Target, ferrous iron transport protein A from Coprothermobacter: MTGKTETCYSFTVQTLNVHLSDLREGTTAKVRSIVGPKWFRERILELGLLPGITVTVVKKTPLGGPVVVEFLTQRLALSRKEAHWIHVDVLS

Starting design, a 65-residue minibinder: SHQATVARLRRLLVIAFRVKSKKIKLEILQEVKDIAREGMKNPQYYDQYEFLLEIAEDFEEEANA

The predicted pose of the binder on its target:
């Protein structure tokens, strides 16, 4: 039964998604969902970043600049808006 | 394995994006949707399959526009 899931499903847990843009440098997280415009989701699909993939924030440029993340032995620079479209679960 | 299935569906979607034939594109997209819907019955992989299904539906809508 999903009783524990239902407890974790309380609106507090499900509505407080962490965005990739919110993570500090050095944080590792698992992608939960990816939203945003079609062109973005297509680009992410082609790069192999999917729900379930582990991603690490390796650099955050100050003053709202790009976020560099690492996954599957590759690095990707995302604008803060793009990183905001990626929802994650922090691993720890 | 679900990991292998998810990887296969991603590759099918990339192929479907590039195929020029509307008929072949829609056939690939239908296969992705069917497999993704079945895969969504597994809570552990729900999010992966849901993402692939949503993309397949978007590609289908675009192909039919």

The site combines the target's helical residues K38, R41, E42, L45, E46 and L47 with R32 and I34 on a strand and loop residues G48, L50 and P51. At the start, R10 in binder helix 1 hydrogen-bonds to the backbone of target L45, while binder L13 and F17 rest on L45 and E42. Binder helix 3 contributes Q48, F51, I55, D58 and F59.

All structures and outcomes here are predictions rather than measurements, and real binding may differ. Each mutant alters one binder residue in the baseline, the best design so far.

## V to I at position 14

Binder V14, in helix 1, has no lasting contact with the target, so what does one more carbon do? The mutant ranks higher and becomes the baseline. I14 lies against target E46, and binder R10 gains a hydrogen bond to the E46 backbone. The longer side chain probably closes a small gap.

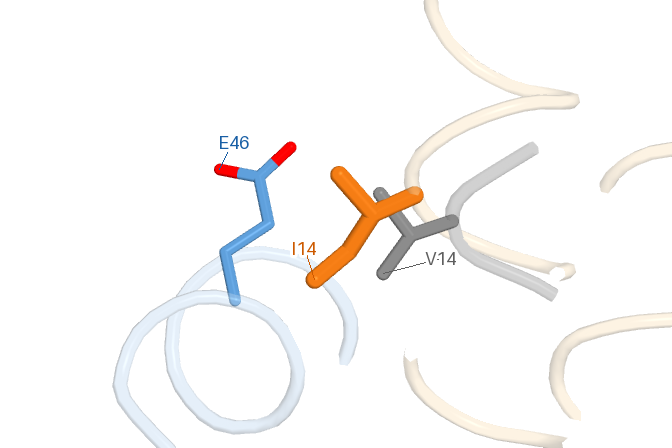
V to I at position 14 beside target E46, with the old side chain gray, the new one orange and the target blue. Each close-up shows one of several predicted models, with close polar atoms joined by dashes; the text follows the consensus of the predictions, so the two can differ.

## D to I at position 47

D47, in binder helix 3, only grazes target R32 and P51. How does a branched hydrocarbon fare here? Predicted affinity falls, and D47 stays. No reliable pose emerges, but a nonpolar group may be a poor neighbor for the charged R32.

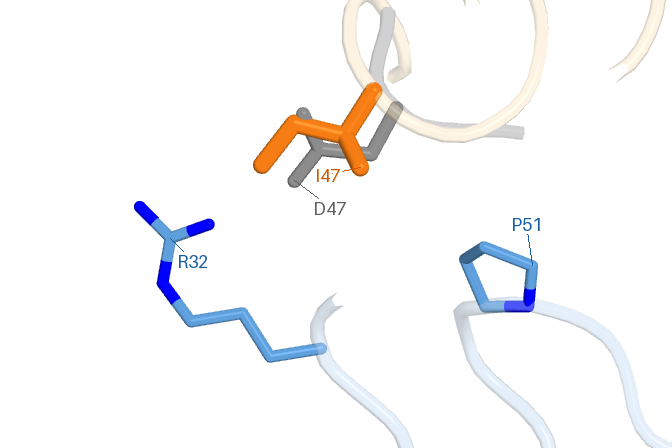
D to I at position 47, with target R32 and P51.

## D to N at position 58

In helix 3, binder D58 rests against target K38 and forms a salt bridge with R41. What happens with a neutral residue of similar shape? The mutant ranks far lower and is set aside. Its placement is uncertain, but because the size hardly differs, the missing negative charge is the likely cause.

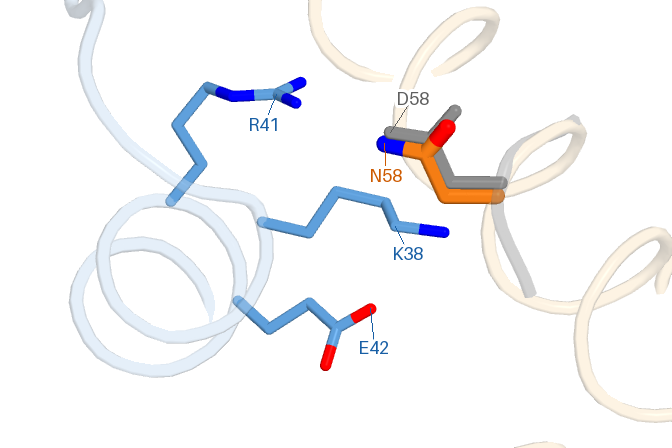
D to N at position 58, overlaid on the baseline pose, with target K38, R41 and E42.

## D to R at position 58

What if a positive side chain replaces D58 next to target K38 and R41? The change is computed to be highly unfavorable. The complex cannot be modelled with confidence, though arginine would presumably trade the salt bridge for repulsion from both neighbors.

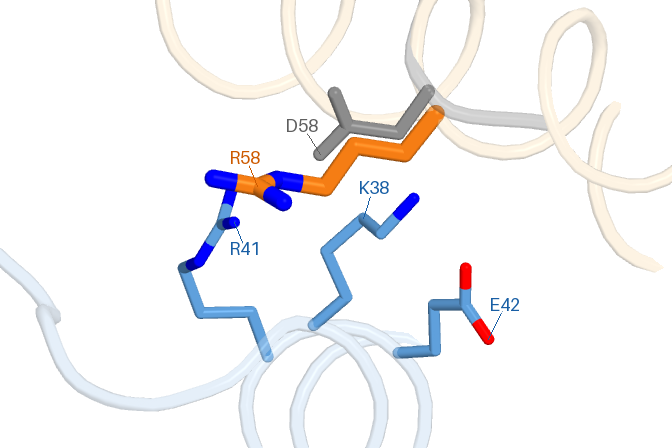
D to R at position 58, overlaid on the baseline pose, with target K38, R41 and E42.

## D to E at position 58

Can glutamate, one carbon longer, take over the contacts of D58 with target K38 and R41? This mutant ranks lower, although by less than the asparagine and arginine versions. Its contacts are unresolved. Keeping the charge seems to soften the loss, while the added length may put the carboxylate out of position.

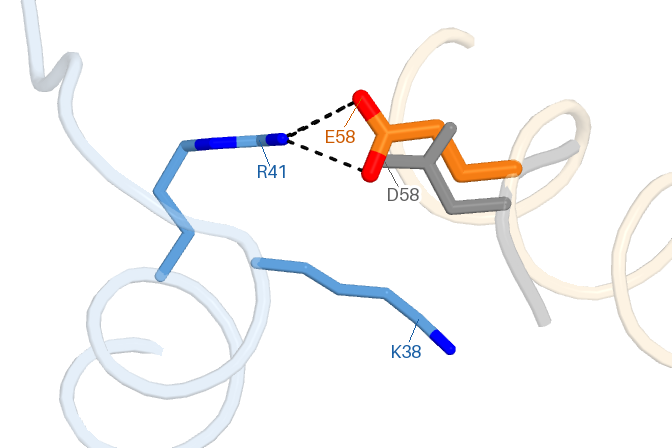
D to E at position 58, with target K38 and R41.

## D to W at position 58

Aromatic rings can stack against positive groups, so how does tryptophan compare with D58 beside target K38 and R41? Predicted affinity falls sharply, and the baseline keeps D58. There is no dependable pose to inspect. Together, the substitutions suggest that this spot needs both a negative charge and a short side chain.

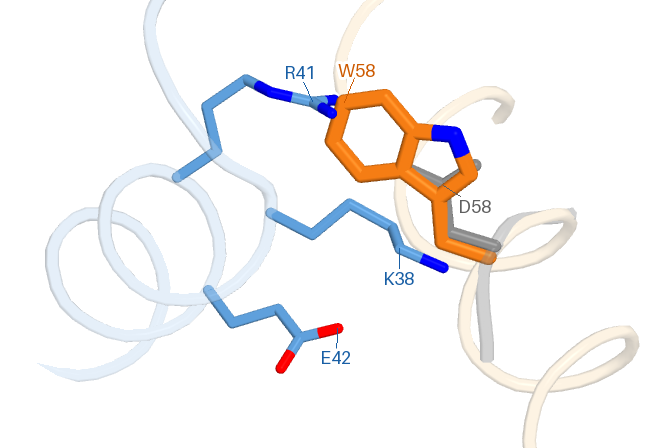
D to W at position 58, overlaid on the baseline pose, with target K38, R41 and E42.

## R to F at position 10

Binder R10 leans on target L45 and hydrogen-bonds to the backbone of L45 and E46. What follows when a phenyl ring takes its place in helix 1? The change is expected to reduce affinity greatly, so R10 remains. The mutant's binding mode is unclear, but its ring cannot donate those hydrogen bonds, which probably anchor the helix.

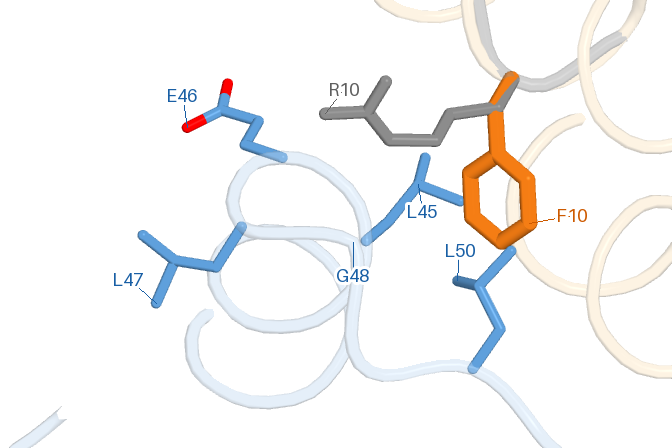
R to F at position 10, overlaid on the baseline pose, with target L45, E46, L47, G48 and L50.

## D to V at position 47

Does the compact valine suit the spot where D47 brushes target R32 and P51? The change is computed to be unfavorable and is dropped. As with isoleucine, no trustworthy pose results, and the shared outcome points to lost polarity more than to size.

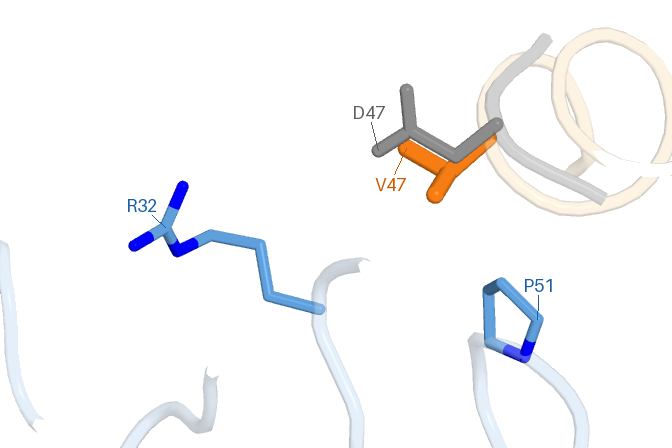
D to V at position 47, with target R32 and P51.

## F to W at position 51

F51, in binder helix 3, nestles among target I34, R41, L45, L50 and P51. What does a larger ring do there? Predicted affinity is about the same, and F51 is retained. W51 adds a hydrogen bond to the I34 backbone and keeps all these neighbors except R41, while binder I55 loses touch with target L45. The gain and the losses may cancel.

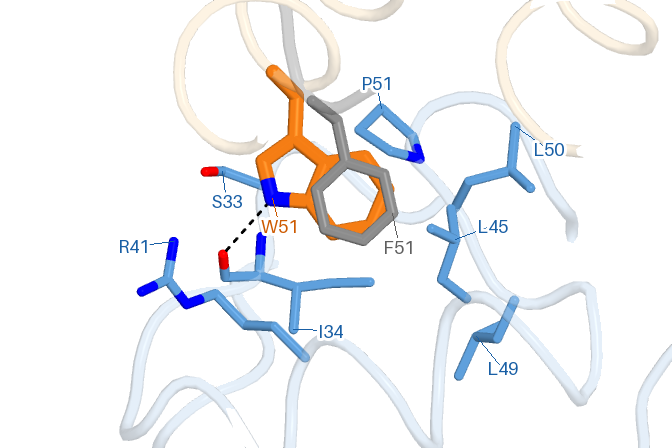
F to W at position 51, with target S33, I34, R41, L45, L49, L50 and P51.

## F to K at position 59

Binder F59, also in helix 3, makes only glancing contact with target E42. How does lysine compare? The modelled interface improves greatly, and this mutant is the new baseline. K59 forms a salt bridge with E42, and binder I55 now reaches target R41. A polar partner probably suits the carboxylate much better than a poorly buried ring does.

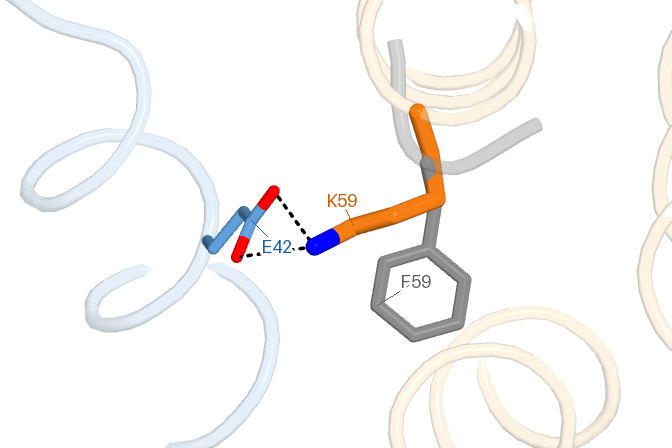
F to K at position 59, with target E42.

## E to F at position 54

E54, in binder helix 3, sits just within reach of target R41. What comes of exchanging the acid for a ring? The mutant ranks far lower, so E54 stays. F54 does lie against R41, but binder I55 loses its own contact with that arginine. The ring may displace I55, and removing a negative charge near R41 may add to the cost.

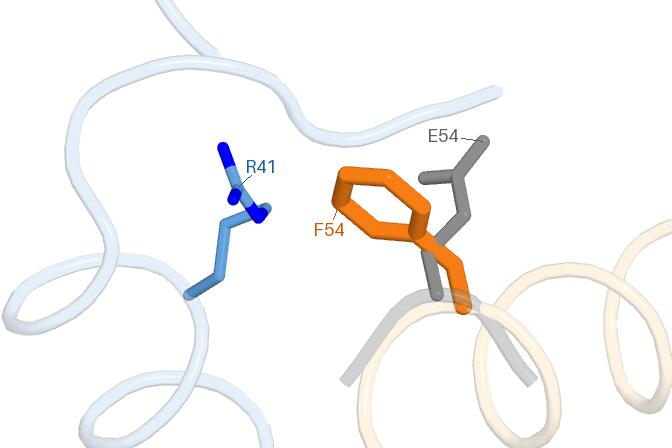
E to F at position 54, with target R41.

## Q to V at position 48

From helix 3, binder Q48 touches P51 in the target's loop. What is the effect of a smaller, nonpolar residue? Predicted affinity rises, and V48 joins the baseline. It contacts both L50 and P51, a hydrophobic pair that likely matches valine better than an amide.

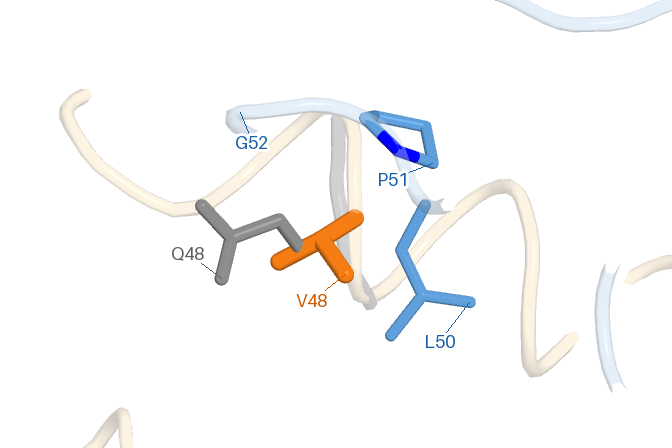
Q to V at position 48, with target L50, P51 and G52.

## E to R at position 27

Binder E27 lies in helix 2 and makes no consistent contact with the target. Does reversing its charge matter? The ranking is essentially unchanged, and the change is not kept. R27 also has no regular partner on the target, which would explain the indifference.

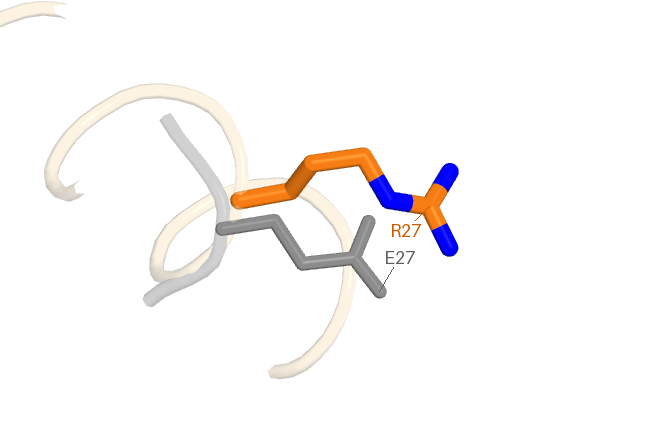
E to R at position 27, with no target residue near enough to be drawn.

## K to N at position 59

Binder K59 pairs with target E42 through a salt bridge. What happens with a short, neutral amide instead? Predicted affinity holds roughly level, and K59 stays. N59 hydrogen-bonds to E42, and binder E62 gains a salt bridge with target K38. A hydrogen bond may be enough here, or the new charge pair may make up for the old one.

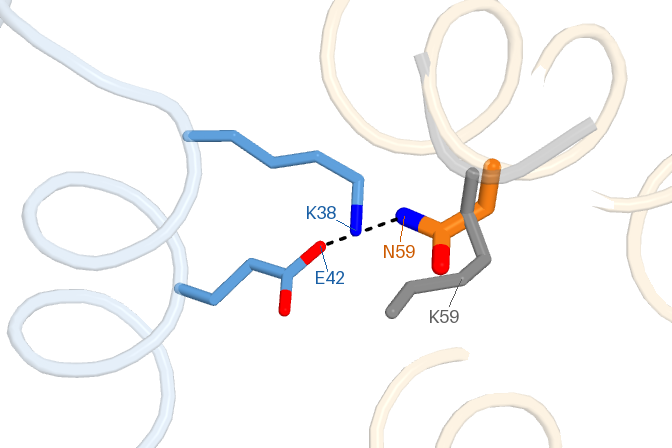
K to N at position 59, with target K38 and E42.

## D to N at position 47

In the current baseline, binder D47 forms a salt bridge with target R32. How does its uncharged counterpart fare? The change is computed to be about neutral, and D47 remains. N47 hydrogen-bonds to the R32 backbone. Alongside the isoleucine and valine mutants, made on an earlier baseline, this suggests that polarity matters more here than charge.

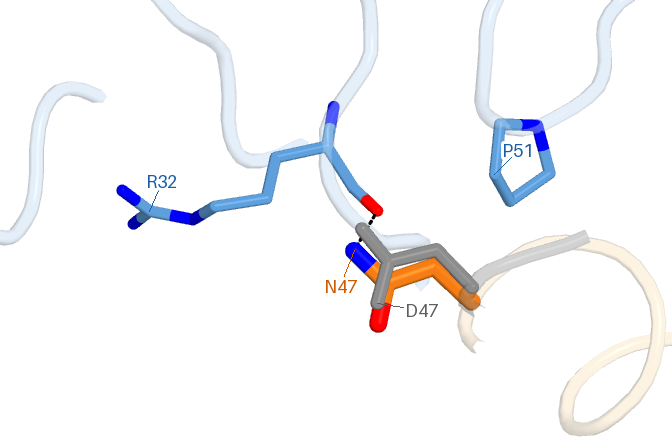
D to N at position 47, with target R32 and P51.

## K to R at position 59

Does it matter whether lysine or arginine supplies the salt bridge to target E42? The two rank about equally, so the baseline keeps K59. R59 makes the same bridge, and either flexible, positive side chain appears able to reach the acid.

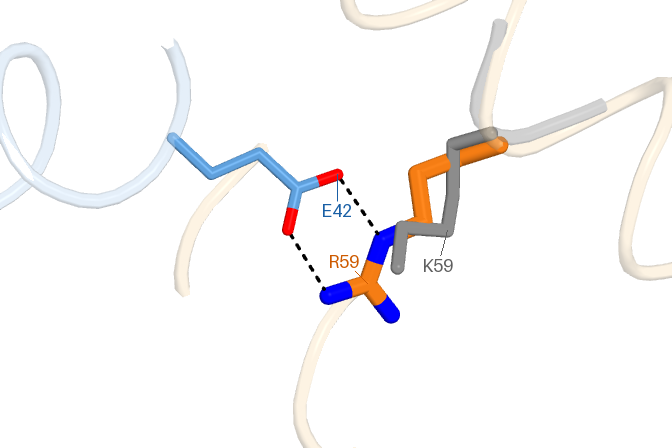
K to R at position 59, with target E42.

## The overall best design

The best design ranks far higher than the start and carries three changes: V to I at position 14, Q to V at position 48 and F to K at position 59.

Its sequence: SHQATVARLRRLLIIAFRVKSKKIKLEILQEVKDIAREGMKNPQYYDVYEFLLEIAEDKEEEANA

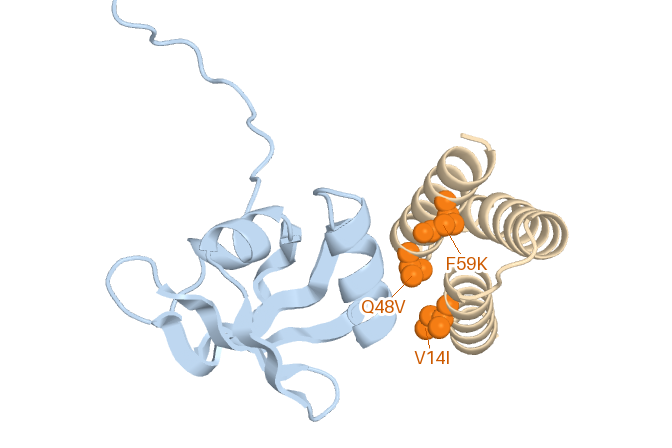
The whole final complex, with the target pale blue, the binder pale orange and the side chains that differ from the start as orange spheres.

## What this target wants

The final interface is modelled with confidence, and the predictions favor a hydrophobic center bordered by polar partners. An aromatic residue at binder position 51, F or W, covers target I34, L45, L50 and P51, while valine at 48 meets the loop. Isoleucine at 14 reaches target E46. Binder L13, F17 and I55 gather around target L45, though alternatives to them are untested.

Around this center, the predictions favor arginine at binder position 10 for hydrogen bonds to the target backbone, and specifically aspartate at 58 for target R41. Position 59 accepts K, R or N opposite target E42, and position 47 accepts D or N beside target R32.

Predicted affinity suffers with phenylalanine at 10, 54 or 59, with branched hydrophobic residues at 47, and with a neutral, positive or longer side chain at 58. Nonpolar bulk appears best kept off the positions that supply hydrogen bonds or complement the target's charges.